# Redesigning a minibinder against a Micrarchaeota deaminase

The surface covered by the binder consisted of two helical stretches and a short loop on a deaminase from Candidatus Micrarchaeota. It mixed exposed hydrophobic side chains with acidic and basic ones. Every complex described here was modeled, and every binding outcome is a prediction rather than a measurement.

Target: MKPIGPYSRYVKKGGFIFISGQLGVDDEGRAVGNIELQTRKAIENLIAVIKEAGGRVEDTVKVTVYLRDMRDFNAMNIVYSEYFKKDPPARTTVGVAELPKGALIEIDAMVKV

Starting binder, 63 residues: EISLDDFEYVFKTEEYKYYYSKKLQASLAKEVDDDNNEYIYYKFIRDDDGYVISPEKTVVKLN

In silico complex, binder last:
């Protein structure tokens, strides 16, 4: 979970927590598995950082999802729905050319404190 | 035929250990602290254009 550059894992300011982008990577930092497992791991990593920062998952107000391939949108959405059920945050989903470590998905969040 | 030998451990959560098969393009989930040989098999079904249309999710017994 160590950043790959000069940025923070999260920043708390103005009553919000801003969570840096999370990848579905294993303990060795490798993006392993398919879109299901990478989505699941990325969200688990996101939740871990939210809790580390003193926030609650249910107080998430905005999520941005970055996909290498928009054909994975339904797969991402199915897994995502397991974690964000009641009163889900606002969400943006976009297709991107590349992600770090060859990942299929990256996810960040903004949490109200 | 699904064989546990085709899967590698990837990560775990508080509830599940997850395994992946590149060959099968599928995952297995095993409940943490469960002593049986039951796994949740999970694979996305795609149409001819590569879009995901549904999951296949079932409980399987593996050794």
């Amino acid at each position: 979970m160590k950043p790959i550059g000069p940025y923070s894992r999260y920043v708390k300011k103005g009553g919000f927590i801003f969570i840096s982008g999370q990848l579905g990577v294993d303990d060795e930092g490798r993006a392993v598995g398919n879109i299901e497992l990478q989505t699941r791991k990325a969200i688990e990593n996101l939740i871990a950082v939210i809790k580390e920062a003193g926030g609650r998952v249910e107080d998430t107000v905005k999520v941005t999802v970055y996909l290498r391939d928009m054909r994975d949108f339904n797969a991402m959405n199915i897994v995502y729905s397991e974690y964000f059920k009641k009163d889900p945050p606002a969400r943006t989903t976009v297709g991107v050319a590349e992600l770090p470590k060859g990942a299929l998905i990256e996810i960040d969040a903004m949490v109200k404190v | 035929e699904i064989s546990l030998d085709d899967f590698e451990y990837v990560f775990k959560t508080e509830e599940y250990k997850y395994y992946y098969s590149k060959k099968l393009q599928a995952s297995l989930a095993k409940e943490v602290d469960d002593d049986n040989n039951e796994y949740i098999y999970y694979k996305f079904i795609r149409d001819d254009d590569g879009y995901v249309i549904s999951p296949e999710k079932t409980v399987v017994k593996l050794n």

The binder laid its strands and loops across this surface. On one side, it met the target's loop at Val32 to Asn34 and the helix carrying Glu36, Leu37, Arg40, Lys41 and Glu44. On the other, it met the target's helical stretch from Arg71 to Ile78. Each design was made from, and compared with, the best one so far, called the reference. All replacements were in the binder.

## Design 1: N36S

N36S was predicted to leave affinity about the same. Neither asparagine nor serine at this loop position held a steady contact with the target. A backbone hydrogen bond between binder Val52 and target Arg71 disappeared without evident cost, and the starting binder remained the reference.

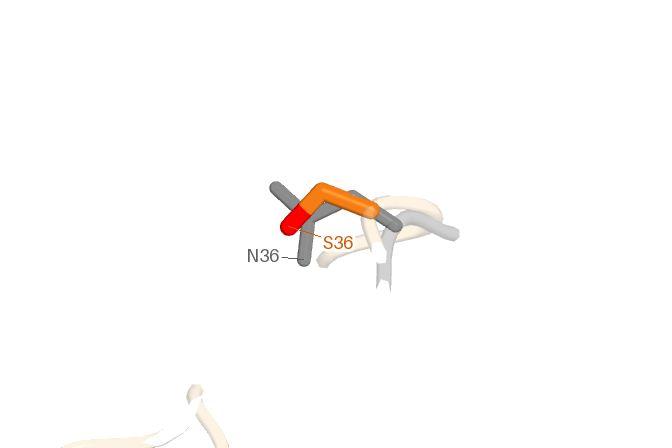
The N36S site, with no target residue near enough to draw; close-ups show old side chains in gray, new ones in orange and target residues in blue. Here and below, any dashes link polar atoms that lie close in one sampled model; the description keeps to bonds found in a majority of the models.

## Design 2: Y18N

With Y18N, the binder was predicted to bind far more weakly. Tyr18, on strand 2, had rested against target Leu37 and Arg40. The variant could not be placed reliably, so its contacts were unknown, but a small amide probably could not replace the ring's broad packing surface.

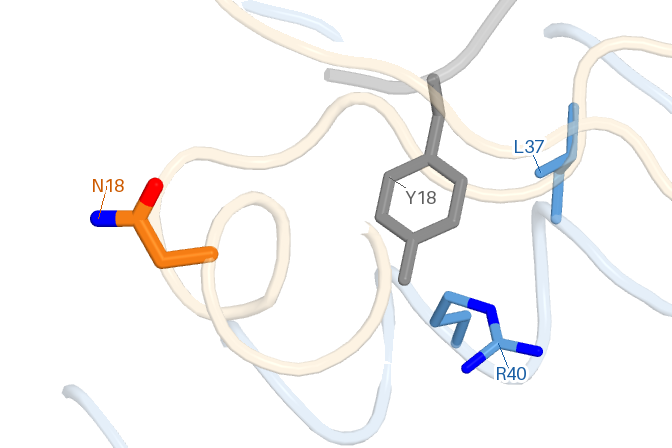
Y18N overlaid on the earlier design's pose, beside target Leu37 and Arg40.

## Design 3: Q25N

Q25N was expected to enhance affinity. On strand 3, Gln25 had only grazed target Asn34, whereas Asn25 formed a hydrogen bond with it. Shortening the side chain by one methylene apparently put the amide in a better position. This design became the reference.

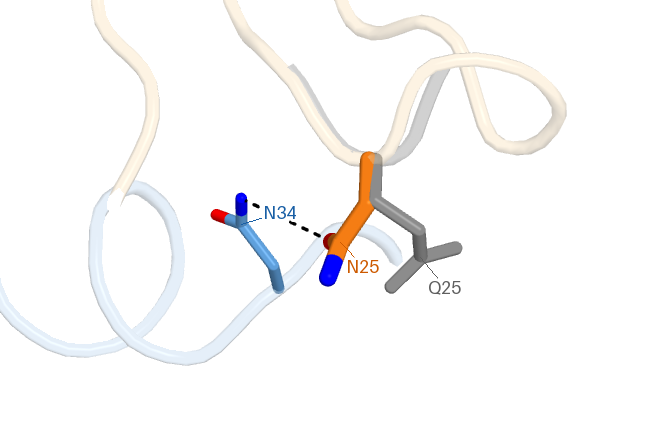
Q25N beside target Asn34.

## Design 4: Y16F, Y42R and D48K

Together, Y16F, Y42R and D48K were predicted to tighten binding. Positions 16 and 48 had no lasting target contact before or after. On strand 4, Arg42 kept the tyrosine's packing against target Glu36 and added salt bridges to Glu36 and Glu82, despite lying near the like charge of target Arg40.

Elsewhere, binder Phe11 gained packing and Tyr18 a hydrogen bond with target Arg40, while binder Phe44 lost touch with target Ile35. The salt bridges offered a plausible explanation, but no replacement was tested alone. All three were carried into the new reference.

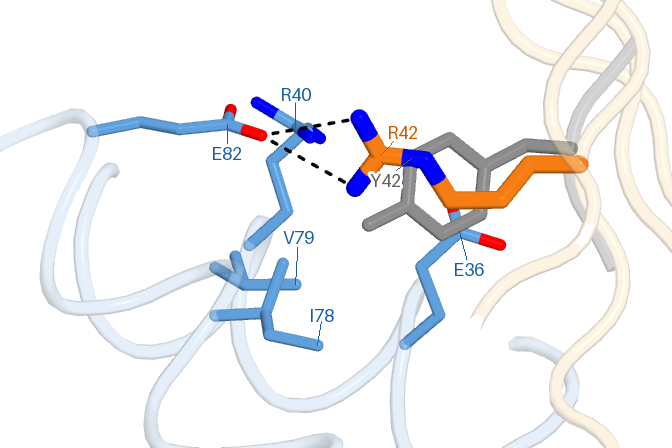
Y42R among target Glu36, Arg40, Ile78, Val79 and Glu82.

## Design 5: F11E

F11E was expected to reduce affinity sharply. Phe11, on strand 1, had spread across target Val32, Leu37, Arg40 and Lys41. Glutamate touched only Lys41, and its new salt bridge there apparently fell well short of replacing the aromatic packing.

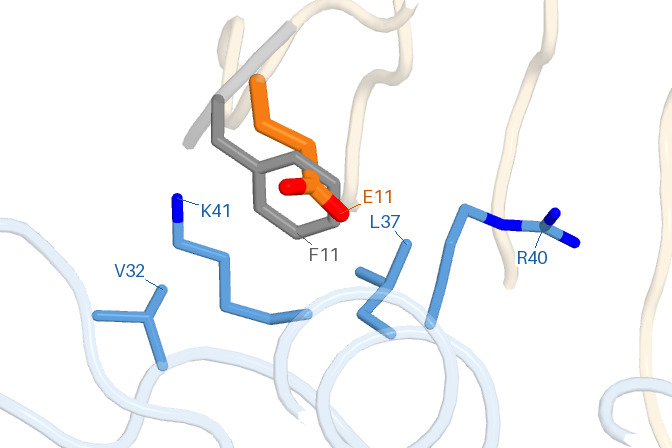
F11E with target Val32, Leu37, Arg40 and Lys41.

## Design 6: F11R

Much weaker binding was predicted for F11R. Arginine formed a salt bridge with target Glu44, but lay against the similarly charged Lys41 and gave up the ring's other contacts. Binder Thr13 also left target Glu44, and binder Tyr18 lost its hydrogen bond to target Arg40. Since either charge fared badly, lost packing was the likely common cause.

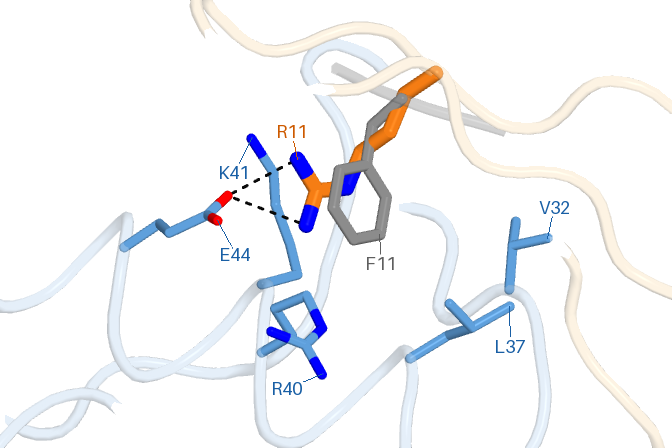
F11R with target Val32, Leu37, Arg40, Lys41 and Glu44.

## Design 7: T13K

The T13K variant was predicted to bind far more weakly. Lysine preserved the loop threonine's contact with target Glu44 and added a salt bridge, while binder Tyr18 lost its hydrogen bond to target Arg40. An exposed ion pair often contributes little, but these changes did not clearly explain so large a decline.

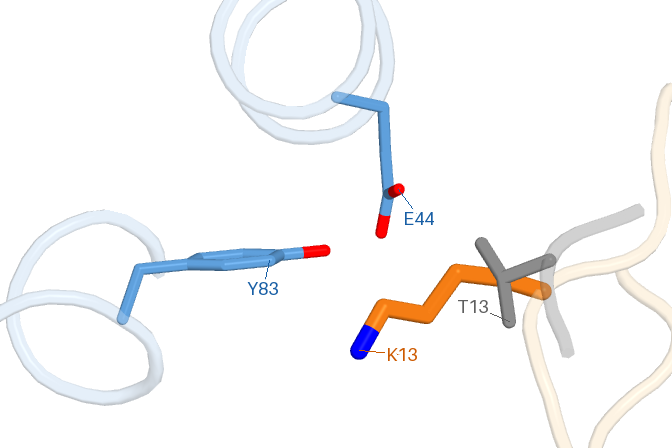
T13K near target Glu44 and Tyr83.

## Design 8: Y18Q, D49E and Y51F

Combining Y18Q, D49E and Y51F was expected to reduce affinity greatly. No dependable pose emerged. In the reference, Tyr18 had engaged target Leu37 and Arg40, while the loop residues Asp49 and Tyr51 had met target Arg71 through a backbone hydrogen bond and packing, respectively. Design 2 made the missing ring at position 18 a suspect, though the effects could not be separated.

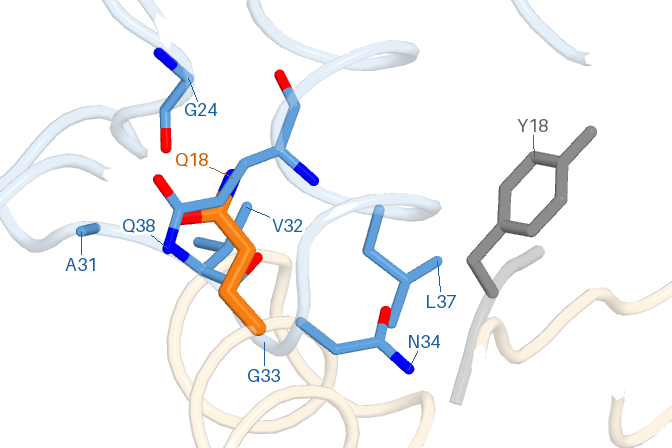
Y18Q superimposed on the earlier design's pose, near target Val32, Gly33, Asn34 and Leu37.

## Design 9: A26Q

A26Q was predicted to weaken binding substantially. Both alanine and glutamine at this strand 3 position merely brushed target Asn34, but the neighboring binder Asn25 lost its hydrogen bond to that residue. The larger side chain may have disturbed the local geometry.

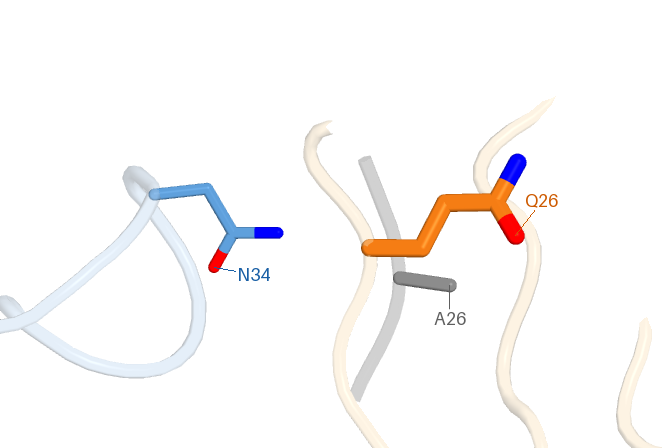
A26Q beside target Asn34.

## Design 10: A26E

Reduced affinity was expected for A26E, though the decline was smaller than with glutamine. Glu26 also made only marginal contact with target Asn34. Binder Asn25 exchanged its original hydrogen bond to Asn34 for one involving backbone, which may have partly compensated. Both results suggested that a small residue here let Asn25 sit well.

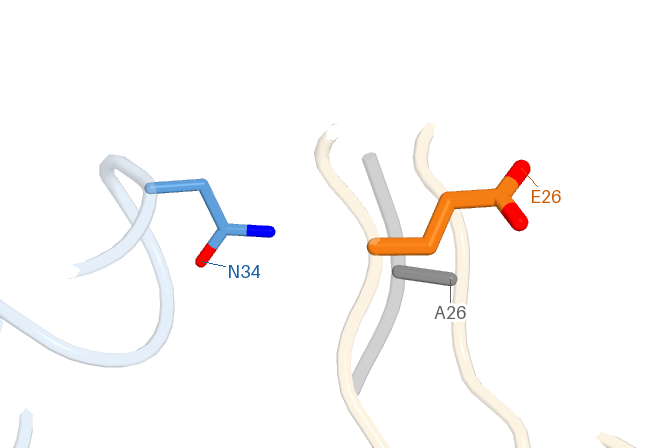
A26E beside target Asn34.

## Design 11: T13R, Y18E and F44W

The design carrying T13R, Y18E and F44W was predicted to bind much more weakly. Its placement was too uncertain to assign contacts. The replacements altered Thr13 against target Glu44, Tyr18 against target Leu37 and Arg40, and Phe44 against target Glu36, Ala75 and Ile78. Positions 13 and 18 had already proved sensitive, so tryptophan's own effect remained unknown.

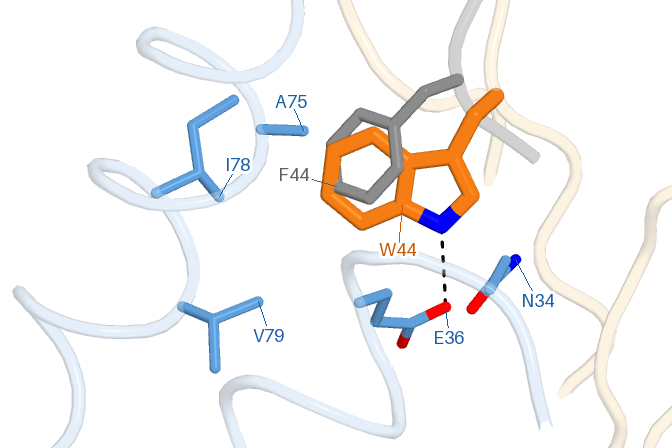
F44W with target Asn34, Glu36, Ala75, Ile78 and Val79.

## Design 12: S27Y, R42L and Y51R

A large reduction in affinity was expected from S27Y, R42L and Y51R together. The modeling found no trustworthy arrangement. Ser27, on strand 3, had hydrogen-bonded to target Glu36 and touched Leu37, where tyrosine might be crowded. Leu42 could not form the arginine's salt bridges, and Arg51 put a positive charge where tyrosine had lain against target Arg71. Any of these could have contributed.

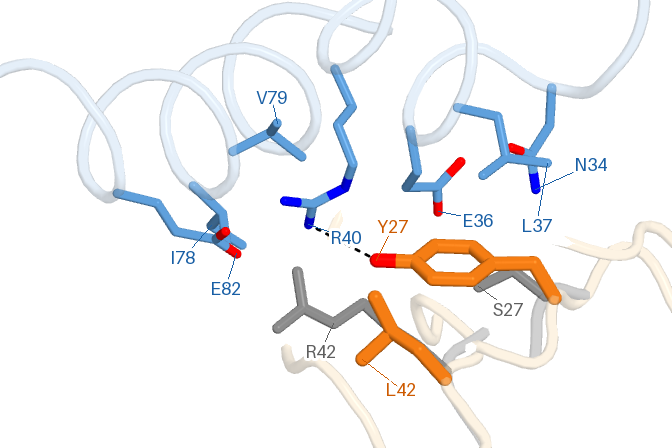
S27Y and R42L near target Glu36, Leu37, Arg40 and Glu82.

## Design 13: V52N

V52N was predicted to bind more weakly. The loop residue kept its backbone pairing with target Arg71 and its contact with Ala75, but traded the valine's packing and backbone hydrogen bond at target Asn74 for a hydrogen bond to Asp72. Binder Asp49 lost its bond to target Arg71, binder Pro55 left target Ile78, and binder Arg46 approached Arg71's like charge. Compact, nonpolar valine seemed to seat this loop better.

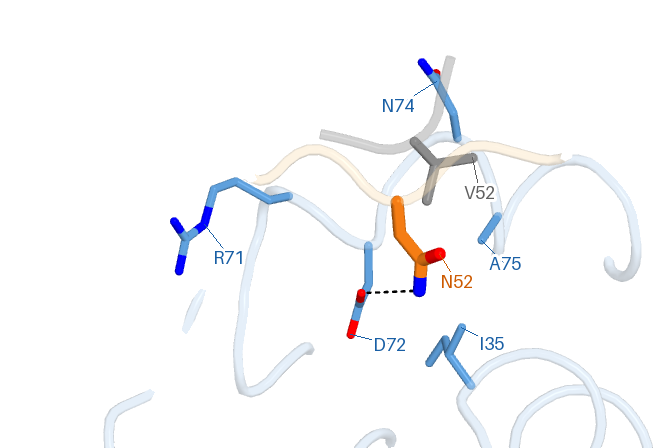
V52N among target Ile35, Arg71, Asp72, Asn74 and Ala75.

## Design 14: Y51W

Y51W was expected to reduce affinity. Tryptophan retained the tyrosine's packing on target Arg71 and also reached target Met70. The contacts did not explain the decline, and broader coverage alone was no guide to the outcome.

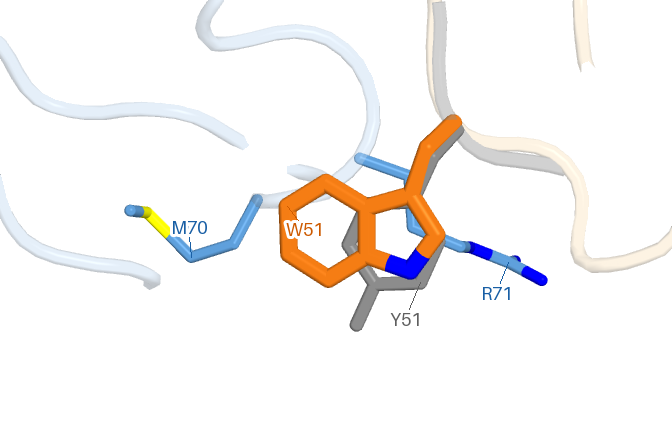
Y51W beside target Met70 and Arg71.

## Design 15: Y19A, F44M and Y51V

With Y19A, F44M and Y51V, predicted binding became far weaker. Position 19 only skimmed target Leu37, before and after. Met44 kept contact with target Glu36 but lost Ala75 and Ile78, and Val51 left target Arg71 and scarcely reached Asn74. Lost aromatic packing was a plausible cause, although no single replacement could be blamed.

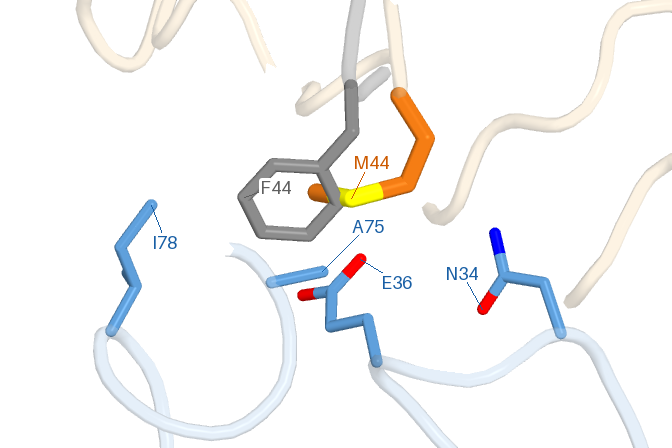
F44M with target Asn34, Glu36, Ala75 and Ile78.

## Design 16: P55H

The P55H variant was predicted to bind more tightly. Proline and histidine both packed against target Ile78 from strand 5, so the contacts revealed no clear cause. Histidine might have fitted that surface better or suited the strand's backbone. This design became the reference.

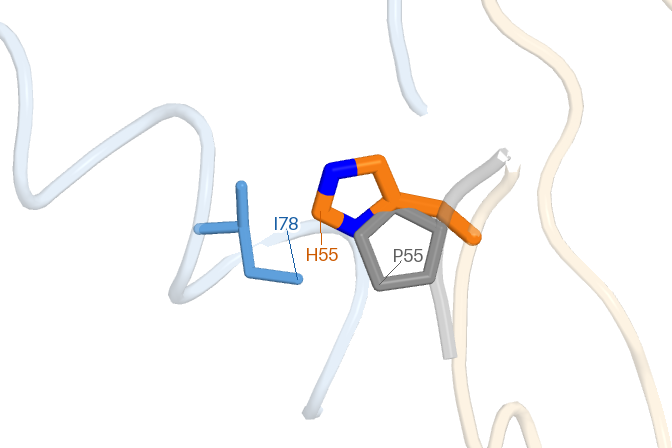
P55H beside target Ile78.

## Design 17: Y20V

Y20V was expected to reduce affinity severely. Tyr20, on strand 2, had covered target Gly33, Asn34 and Leu37. The variant's pose was uncertain, but valine probably lacked the reach and flat face needed to lie over the backbone exposed at a glycine.

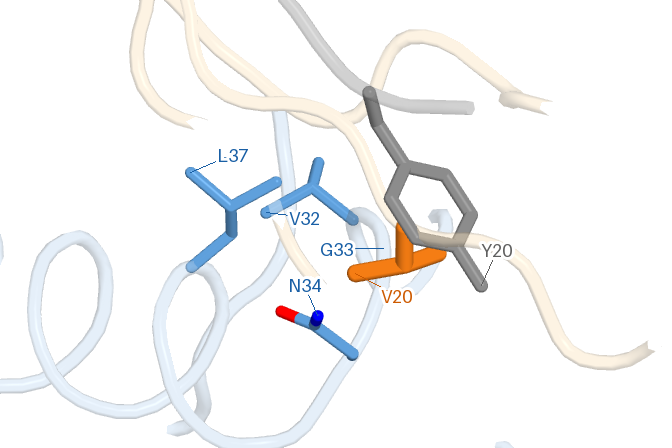
Y20V overlaid on the earlier design's pose, near target Val32, Gly33, Asn34 and Leu37.

## Design 18: Y19R

Far weaker binding was predicted for Y19R. The complex could not be modeled with confidence. Tyr19 had hardly met target Leu37, so direct contacts did not explain the result. It may instead have supported the strand carrying binder Tyr18 and Tyr20.

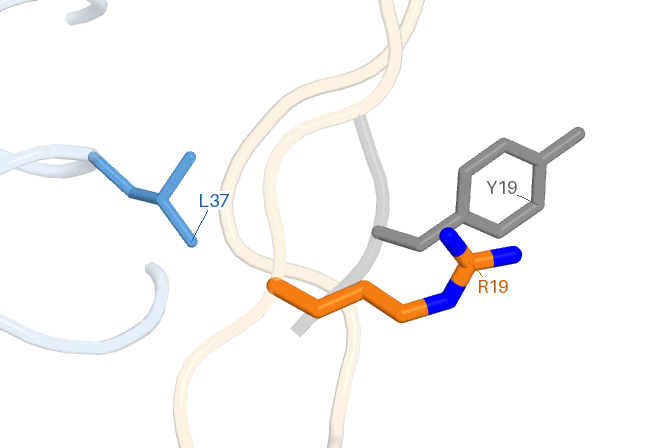
Y19R superimposed on the earlier design's pose, near target Leu37.

## Design 19: F11I

F11I was predicted to bind much more weakly. Isoleucine touched target Arg40 and Glu44 but lost Val32, Leu37 and Lys41, and the binder shifted. Binder Tyr18 left target Leu37, and binder Tyr20 exchanged packing on target Gly33 and Asn34 for a hydrogen bond to Asn34. New contacts from binder Val10 to target Leu37 and binder Glu14 to target Lys51 did not compensate. Position 11 appeared to need the ring's shape as well as its hydrophobicity.

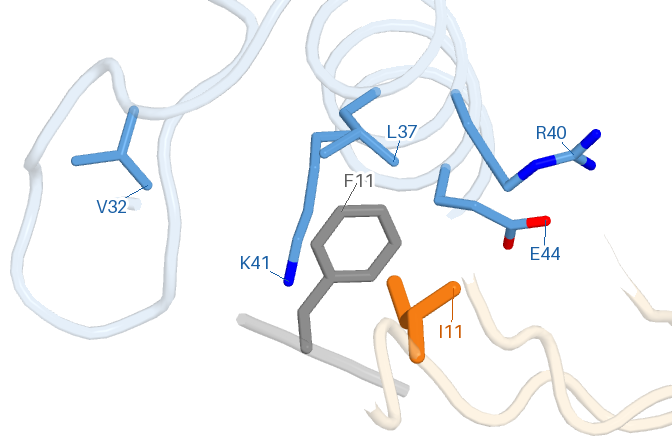
F11I with target Val32, Leu37, Arg40, Lys41 and Glu44.

## What the target wanted from a binder

Design 16 was the best overall. It carried Y16F, Q25N, Y42R, D48K and P55H, had a confidently modeled interface, and was predicted to bind far more tightly than the starting binder.

Final binder: EISLDDFEYVFKTEEFKYYYSKKLNASLAKEVDDDNNEYIYRKFIRDKDGYVISHEKTVVKLN

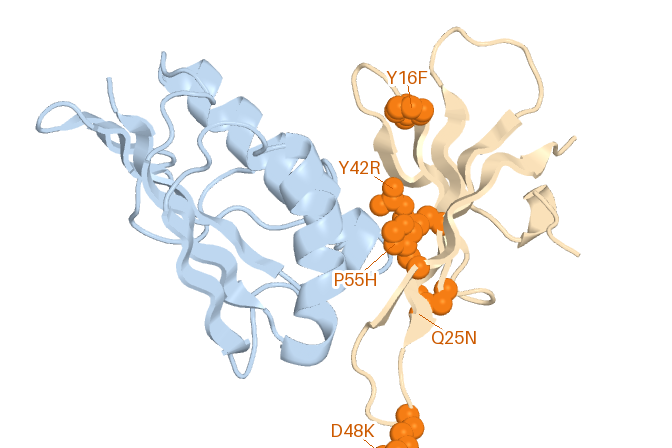
The final complex, with the target in pale blue, the binder in pale orange and side chains that differ from the start as orange spheres.

The predictions favored aromatic rings at binder positions 11, 18 and 20, covering target Leu37 and its surroundings. They also favored a short amide at binder position 25 to meet target Asn34, with a small alanine beside it. Binder Arg42 paired with target Glu36 and Glu82, and binder Ser27 bonded to Glu36, although neither was tested alone.

Along the other helical stretch, the preferred binder residues were Tyr51 against target Arg71, Val52 against target Asn74 and Ala75, and His55 against target Ile78. Binder Phe44 added packing, Arg46 a salt bridge to target Asp72, and Asp49 a backbone hydrogen bond to target Arg71, but their separate contributions were not established.

The predictions argued against trading those aromatic rings for charged or smaller side chains, enlarging binder positions 26 or 51, or putting asparagine at 52. They also disfavored lysine in place of binder Thr13 and arginine in place of Tyr19. A new salt bridge did not make up for lost aromatic packing.